Mutational analysis of a nanobody designed against bacterial ribosomal protein bL21

Target, large ribosomal subunit protein bL21: MYAVIKTGGKQYRVRQGQTLRIESLNLNEGDNVEFDQVLMVGEGESVTLGTPVVEGAKVAATVLGNGRGKKVTIIKFRRRKNKSRSKQGHRQNYTEVEITGISA

Starting nanobody (VHH): EVQLVESGGGLVQPGGSLRLSCAASGFKFIVFFMSWVRQAPGKGLEWIGRIDLEGDPDYNPSLKSLVTISRDNSKNTLYLQMNSLRAEDTATYYCARDEGYDYDNPLESLDYWGQGTTVTVSS

Predicted structure:
């Protein structure tokens, strides 16, 4: 079973047990979250599409942590030749979650 | 079987525009994200962008000003509009089905690829 959720202005195709990074939710590691903006639910070739959401569908997840995805900043540092603090605005905040259940 | 067939490539002058098409068959198009990828001669793969189920695209920031991705779900067709083309945009352009949500490594979520269509930007 898979679903497409919408959160933080972005869509994510997810399956149970999947780990993914999404737009930051300001939640803490270990928190449970439910996504109600479910745009579709599918199992094999059987698909339920929302108009725009699938009513009653939910995707459950557990927050694994939060972060900023800029380990790459060190590599790009040489490309810019700039060590100033102005690079702070290039970081992207994320929340990492594990999908624990899909119900429709 | 999943099939993706790109078309619309060819020779174009610098500053020109081109629209590529990708005809999809063998799967339910409307429930998949779709991506465009390109490969310049002698270079690696460069992800161009993806489009979600609602038709909202997400672009490689280095290419965002050059491209517009759209889809027509009634025709099972993905489009890539390219404007203000430069010689460095010469590449083979691929359509791909997108199964993942890895925004950091978008190429890893692409499971089926077309054969590609070649765009040459030259005066």
């Amino acid at each position: 079973m898979y679903a497409v959720i919408k959160t933080g202005g972005k869509q994510y195709r997810v399956r149970q047990g999947q780990t993914l990074r999404i737009e930051s939710l300001n939640l803490n590691e270990g928190d449970n979250v439910e996504f109600d903006q479910v745009l579709m639910v599918g199992e094999g070739e059987s698909v339920t599409l929302g108009t725009p959401v699938v009513e009653g569908a939910k995707v459950a997840a557990t927050v694994l942590g939060n972060g900023r995805g800029k380990k790459v900043t060190i590599i790009k540092f040489r490309r810019r030749k700039n060590k100033s603090r102005s690079k702070q605005g290039h970081r992207q905040n994320y929340t990492e979650v594990e999908i624990t259940g899909i119900s429709a | 079987e999943v099939q993706l067939v790109e078309s619309g490539g060819g020779l174009v002058q610098p500053g020109g525009s081109l629209r590529l098409s990708c005809a999809a068959s063998g799967f339910k198009f409307i429930v998949f994200f779709m991506s465009w990828v390109r490969q310049a001669p002698g270079k690696g793969l460069e992800w161009i962008g993806r489009i979600d189920l609602e038709g909202d695209p997400d672009y490689n920031p280095s290419l965002k000003s050059l491209v517009t991705i759209s889809r027509d779900n009634s025709k099972n067709t993905l489009y890539l509009q390219m404007n203000s083309l430069r010689a460095e945009d010469t590449a083979t352009y691929y359509c791909a089905r997108d199964e993942g949500y890895d925004y950091d490594n978008p190429l890893e979520s692409l499971d089926y690829w077309g054969q590609g269509t070649t765009v040459t930007v030259s005066s």

The site lay mostly on the target's strands. It included the stretch from Lys10 to Arg13 and a hydrophobic surface formed by Val4, Leu39, Met40, Val47 and Leu49. Numbering is sequential along each chain and follows no antibody scheme.

Each candidate was made from, and compared with, the best design so far, termed the parent. All structures and outcomes were computational predictions, with no experimental testing.

For the L53N candidate, predicted affinity fell sharply relative to the parent. In CDR2, Leu53 had rested against target Val4 and formed a backbone hydrogen bond to target Gln11; with asparagine, no reliable binding mode emerged. A polar amide was probably a poor match for this hydrophobic spot.

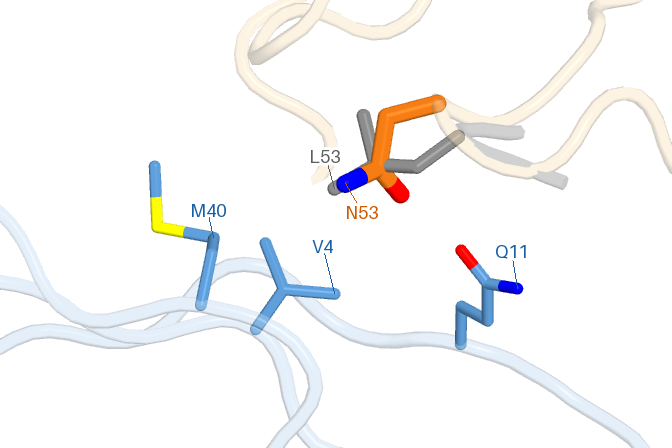
L53N overlaid on the parent's pose near target Val4, Gln11 and Met40, with the old side chain gray, the new one orange and target residues blue. Dashes in these pictures mark polar contacts in a single prediction; the text goes by what most predictions agree on, which may be fewer bonds.

In the E99F candidate, the binder's modelled hold on the target was weaker. Glu99 in CDR3 had only grazed target Arg13 and Arg15, and phenylalanine grazed Arg13 alone. Such marginal contacts explained little, although removing a negative charge near the arginines may have been costly.

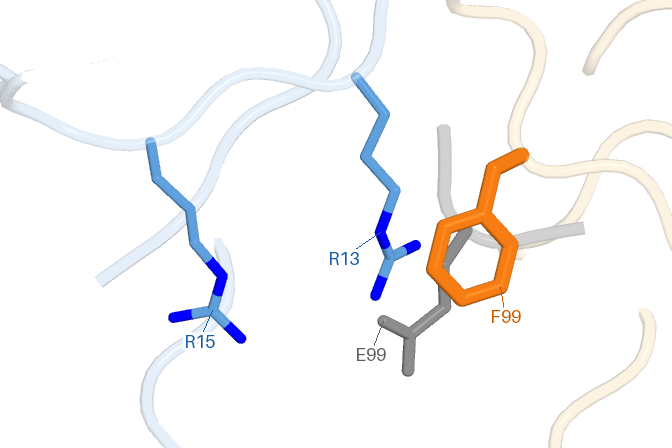
E99F beside target Arg13 and Arg15.

For Y101L, the interface was predicted to bind far worse. Binder Tyr101 had made only glancing contact with target Tyr12, Arg13, Gln18 and Leu20, yet the candidate could not be placed with confidence. The contacts did not account for so large a loss; the ring may have helped to shape CDR3.

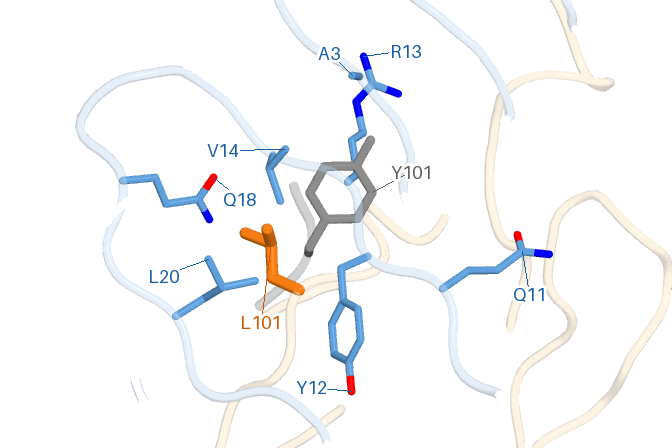
Y101L among target Tyr12, Arg13, Gln18, Leu20 and their neighbors.

I30V+D52I was flagged for a predicted affinity gain and became the parent. Binder Val30 still lay against target Leu49, while Ile52 kept close contact with target Gln11 without the aspartate's hydrogen bond. Nearby, binder Glu54 lost its salt bridge to target Lys6 and switched to bonding Gln11 through its backbone. The lost polar contacts thus appeared dispensable, but neither mutation could be credited separately.

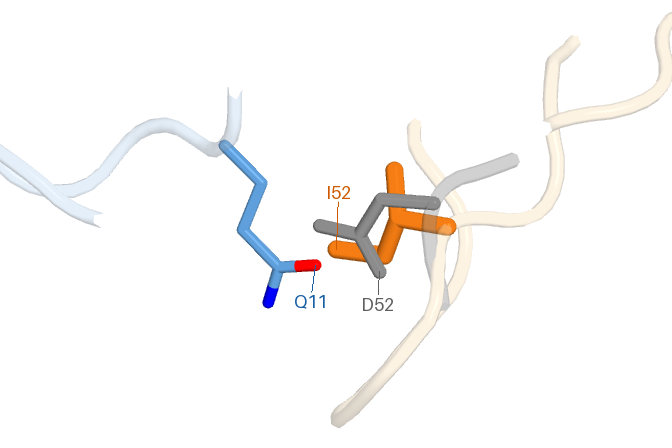
D52I beside target Gln11.

For K28P+F33Y+E99F, computed affinity dropped far below that of the new parent, and no dependable complex was obtained. In the parent, binder Lys28 had touched target Val47 and bonded to the backbone of target Glu45. Binder Phe33 had nestled against target Val4, Gln11 and Tyr12, and binder Glu99 had formed salt bridges with target Arg13 and Arg15. A constrained backbone, an added hydroxyl or the missing charge could each have contributed.

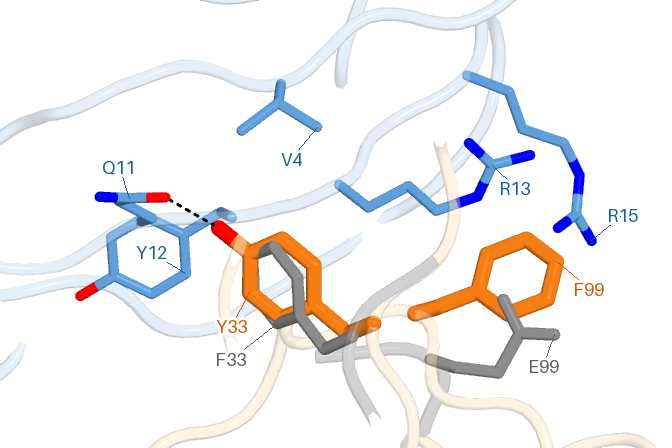
F33Y and E99F with target Val4, Gln11, Tyr12, Arg13 and Arg15.

In the V31S candidate, the binder's hold was predicted to be stronger, and the mutation was carried forward. Val31 in CDR1 had contacted target Tyr2, Met40 and Val47; serine retained the Tyr2 contact and the backbone hydrogen bond to target Arg13. The reduced packing did not itself explain a gain, but a smaller, polar side chain may have fitted more easily beside that bond.

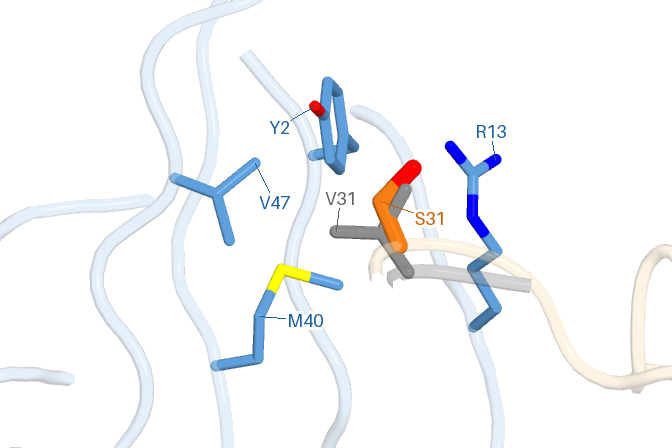
V31S with target Tyr2, Arg13, Met40 and Val47.

For D56N+E99Q, the modelled interface bound about as well as before, and the parent was kept. Binder position 56 made no lasting target contact with either residue. Binder Gln99 replaced the salt bridge to target Arg13 with a hydrogen bond, suggesting that a neutral polar partner could serve this arginine.

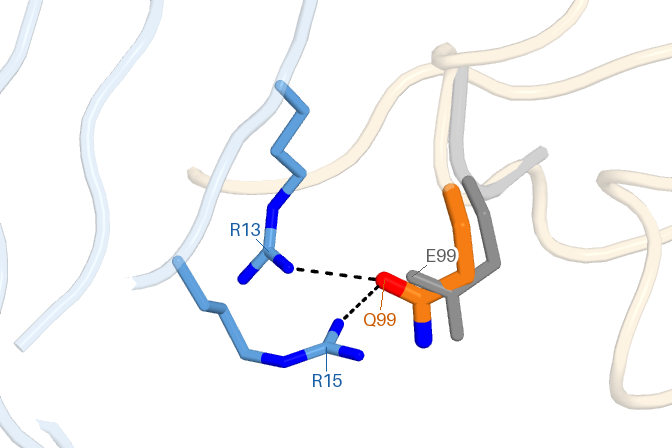
E99Q beside target Arg13 and Arg15.

V30I+D56N+E99Q registered as probably neutral for predicted affinity and was not adopted. Binder Gln99 again bonded to target Arg13, and Asn56 stayed out of the interface. Whereas binder Val30 had sat against target Leu49, isoleucine only brushed Met40, Val47 and Leu49, so its extra bulk brought no closer packing.

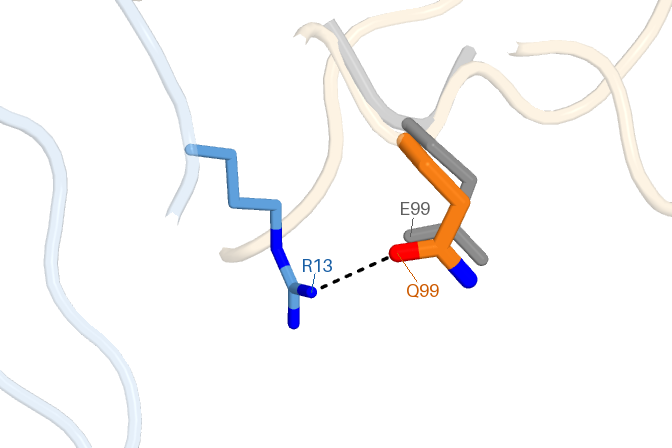
E99Q with target Arg13.

For F32M+L53Y+D104R, expected affinity fell steeply, and the binder's position became uncertain. Its Phe32 had lain against target Arg13 and its Leu53 against target Val4 and Met40, while its Asp104 had scarcely reached target Gly69 and Gln92. Tyrosine may have been too bulky for the leucine's site, though the lost ring at position 32 and the charge reversal were also possible causes.

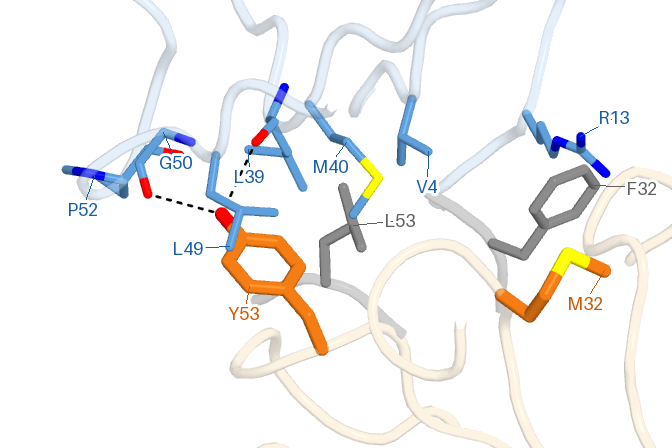
L53Y and F32M with target residues including Val4, Arg13, Leu39 and Met40.

In the F33A+I52D candidate, the computed hold was much weaker, with no convincing bound arrangement. Alanine removed the binder ring that had covered target Val4, Gln11 and Tyr12, and aspartate replaced the isoleucine next to target Gln11. Because the starting binder had formed a modelled interface with Asp52, the missing ring was the likelier cause, although it was not tested alone.

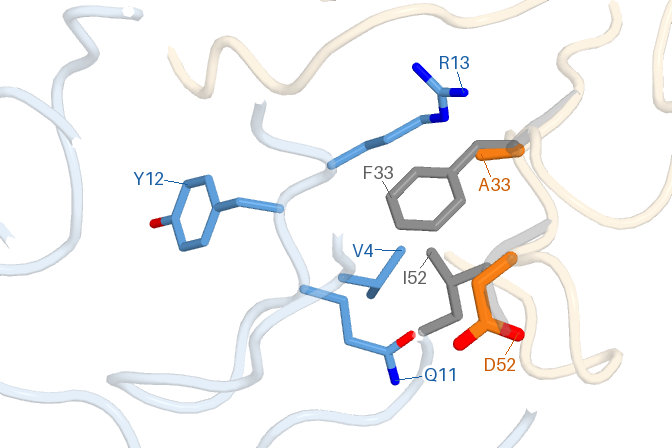
F33A and I52D overlaid on the parent's pose near target Val4, Gln11, Tyr12 and Arg13.

For K28H+F32E+I52L, the interface was predicted to bind much worse. Binder His28 kept contact with target Val47 but not Glu45, and binder Leu52 still met target Gln11. Salt bridges appeared from binder Glu32 and Asp104 to target Arg13 and Arg21, respectively. However, binder Ser31 lost its contact with target Tyr2 and its backbone bond to Arg13, and binder Leu53 parted from target Met40. The new charge pairs apparently could not compensate.

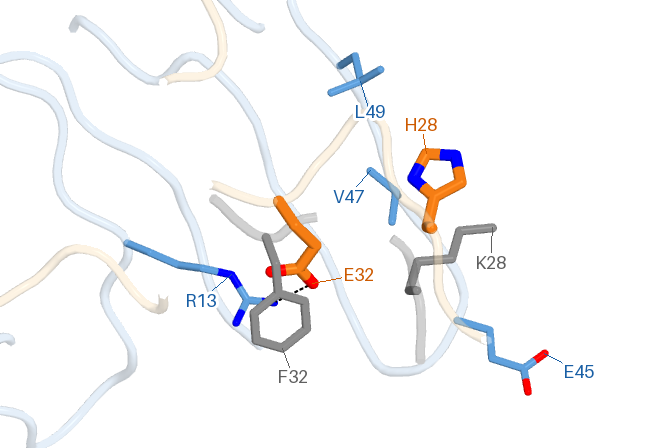
K28H and F32E with target Arg13, Glu45, Val47 and Leu49.

V30I+E99Q+D102S was flagged for a gain in computed affinity and became the parent. As before, binder Ile30 only skimmed the hydrophobic surface, and Gln99 hydrogen-bonded to target Arg13. Binder Ser31 gained contact with target Met40 and binder Asp104 formed a salt bridge with target Arg21, while binder Glu54 lost contact with target Pro52. The level result for V30I+D56N+E99Q pointed toward D102S, although the candidates also differed at position 56. Neither residue at binder position 102 steadily touched the target, so any benefit was presumably indirect, perhaps through the charge or shape of CDR3.

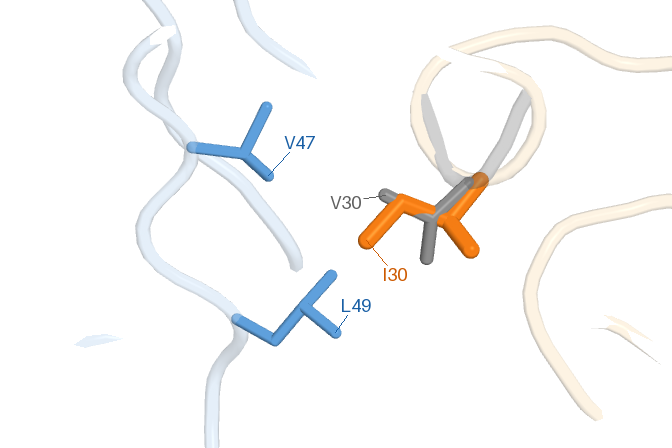
V30I beside target Val47 and Leu49.

For S31V+F33L+Q99E, predicted affinity fell far below the parent's, and no reliable complex was found. The reversions replaced binder Ser31, which had contacted target Tyr2 and Met40, and binder Gln99, which had bonded to target Arg13. Both restored residues had been accommodated earlier, casting suspicion on F33L without isolating it. Leucine may not have reproduced the flat ring's fit against target Val4, Gln11 and Tyr12.

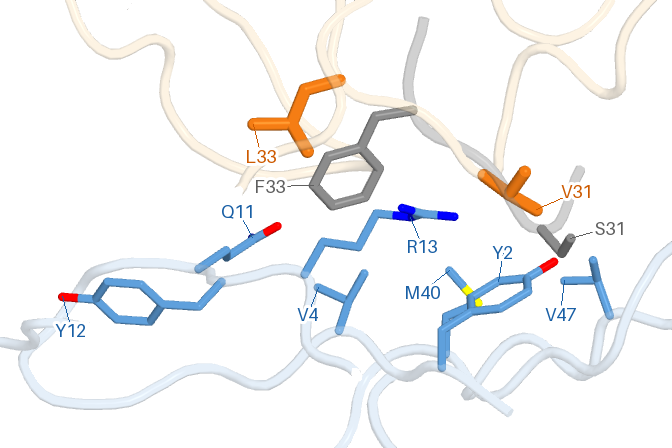
S31V and F33L with target Tyr2, Val4, Gln11, Tyr12, Arg13, Met40 and Val47.

In the F32W candidate, the binder's modelled hold was weaker. Tryptophan still lay against target Arg13, but that arginine lost its hydrogen bond to binder Gln99 and its backbone pairing with binder Gly100. Binder Tyr101 also lost contact with target Gln18. The larger ring in CDR1 seemed to have displaced CDR3.

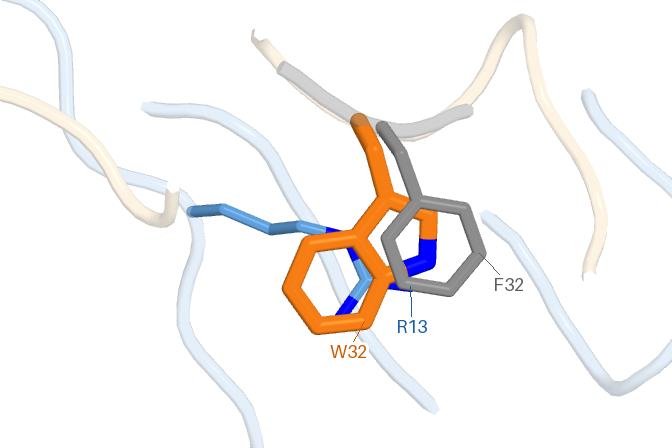
F32W beside target Arg13.

For S31Y+G100D, the interface was expected to bind far worse, and its geometry was unresolved. Binder Ser31 and Gly100 had both bonded to target Arg13 through their backbones, with the serine also fitted against target Tyr2 and Met40. A larger side chain at either position could have obstructed this close approach.

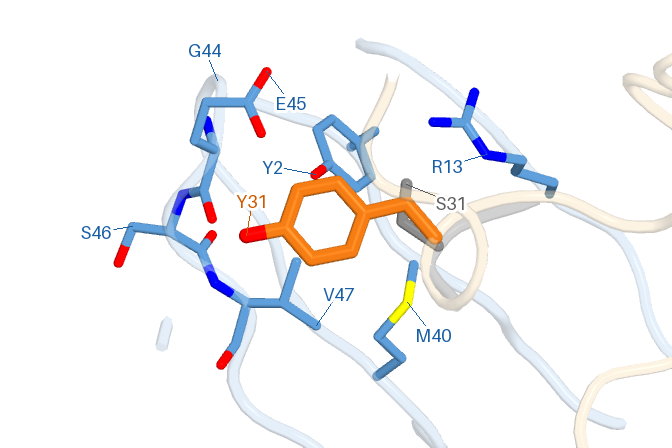
S31Y overlaid on the parent's pose near target residues including Tyr2, Arg13, Met40 and Val47.

I30T+F32P was flagged for a large predicted affinity loss and yielded no trustworthy placement. Binder Ile30 had made only slight contact with target Met40, Val47 and Leu49, whereas Phe32 had rested on target Arg13. Proline removed that ring and may have distorted CDR1, although a contribution from the more polar threonine could not be excluded.

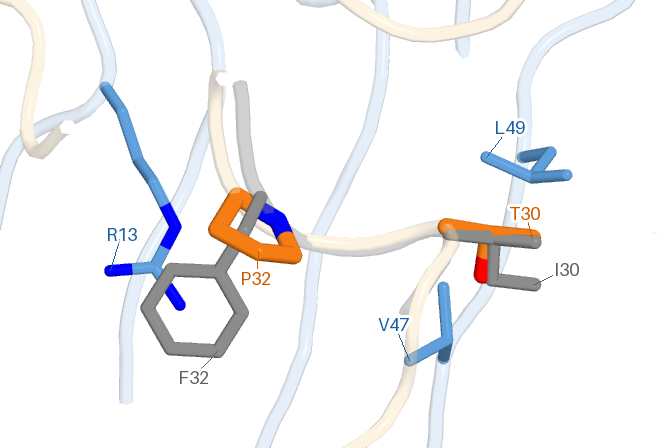
F32P and I30T overlaid on the parent's pose near target Arg13, Val47 and Leu49.

For L53H, computed affinity dropped sharply, and the binder found no well-defined position. Its Leu53 had been seated against target Val4, Leu39 and Met40, with a backbone bond to Gln11. Together with L53N, this suggested that the patch required a nonpolar side chain.

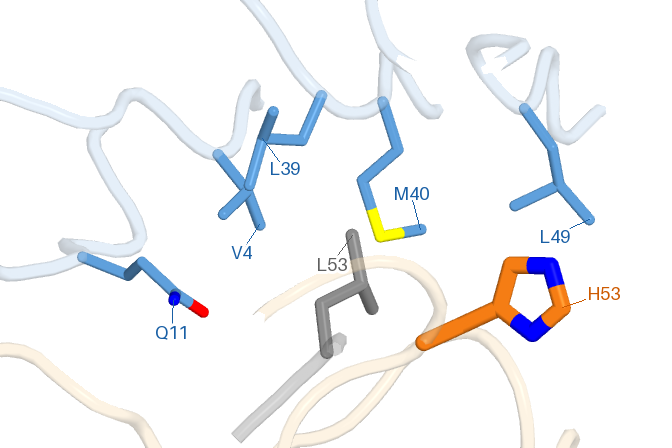
L53H with target Val4, Gln11, Leu39, Met40 and Leu49.

The best design overall was the V30I+E99Q+D102S candidate. With position 30 restored to isoleucine, it differed from the start by V31S+D52I+E99Q+D102S. Its interface was modelled with confidence, and it was predicted to bind far better than the starting nanobody.

Final sequence: EVQLVESGGGLVQPGGSLRLSCAASGFKFISFFMSWVRQAPGKGLEWIGRIILEGDPDYNPSLKSLVTISRDNSKNTLYLQMNSLRAEDTATYYCARDQGYSYDNPLESLDYWGQGTTVTVSS

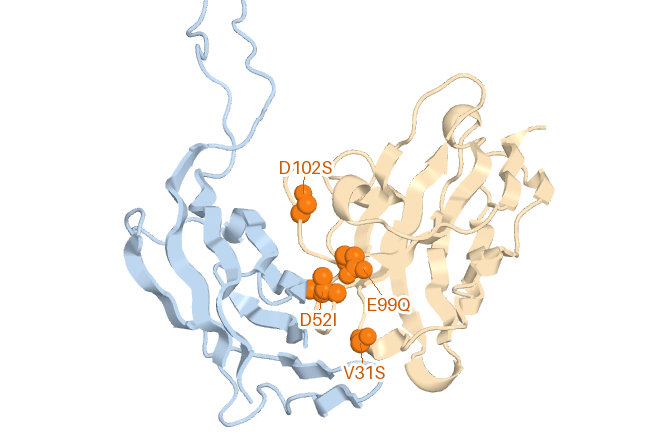
The final complex, with the target pale blue, the binder pale orange and side chains differing from the start as orange spheres.

Taken together, the predictions favored a binder that followed target Gln11 to Arg13 closely, hydrogen-bonding through its own backbone at positions 31, 53, 54 and 100. They favored an aliphatic Leu53 against target Val4, Leu39 and Met40, and phenylalanines at binder positions 32 and 33, the former against target Arg13 and the latter against Val4, Gln11 and Tyr12. In CDR3, Tyr101 was preferred to leucine beside target Gln18 and Leu20, while binder Tyr103, never varied, covered target Lys10 and Tyr12. A small serine suited binder position 31; hydrophobic Ile52 and neutral, polar Gln99 and Ser102 were favored only within combinations.

The predictions argued against polar residues at binder position 53, a larger ring at 32 and phenylalanine at 99. With less certainty, because the mutations came in groups, they also disfavored replacing Phe33, placing proline in CDR1, adding bulk at 31 or 100, and gaining salt bridges at the expense of close packing and backbone hydrogen bonds.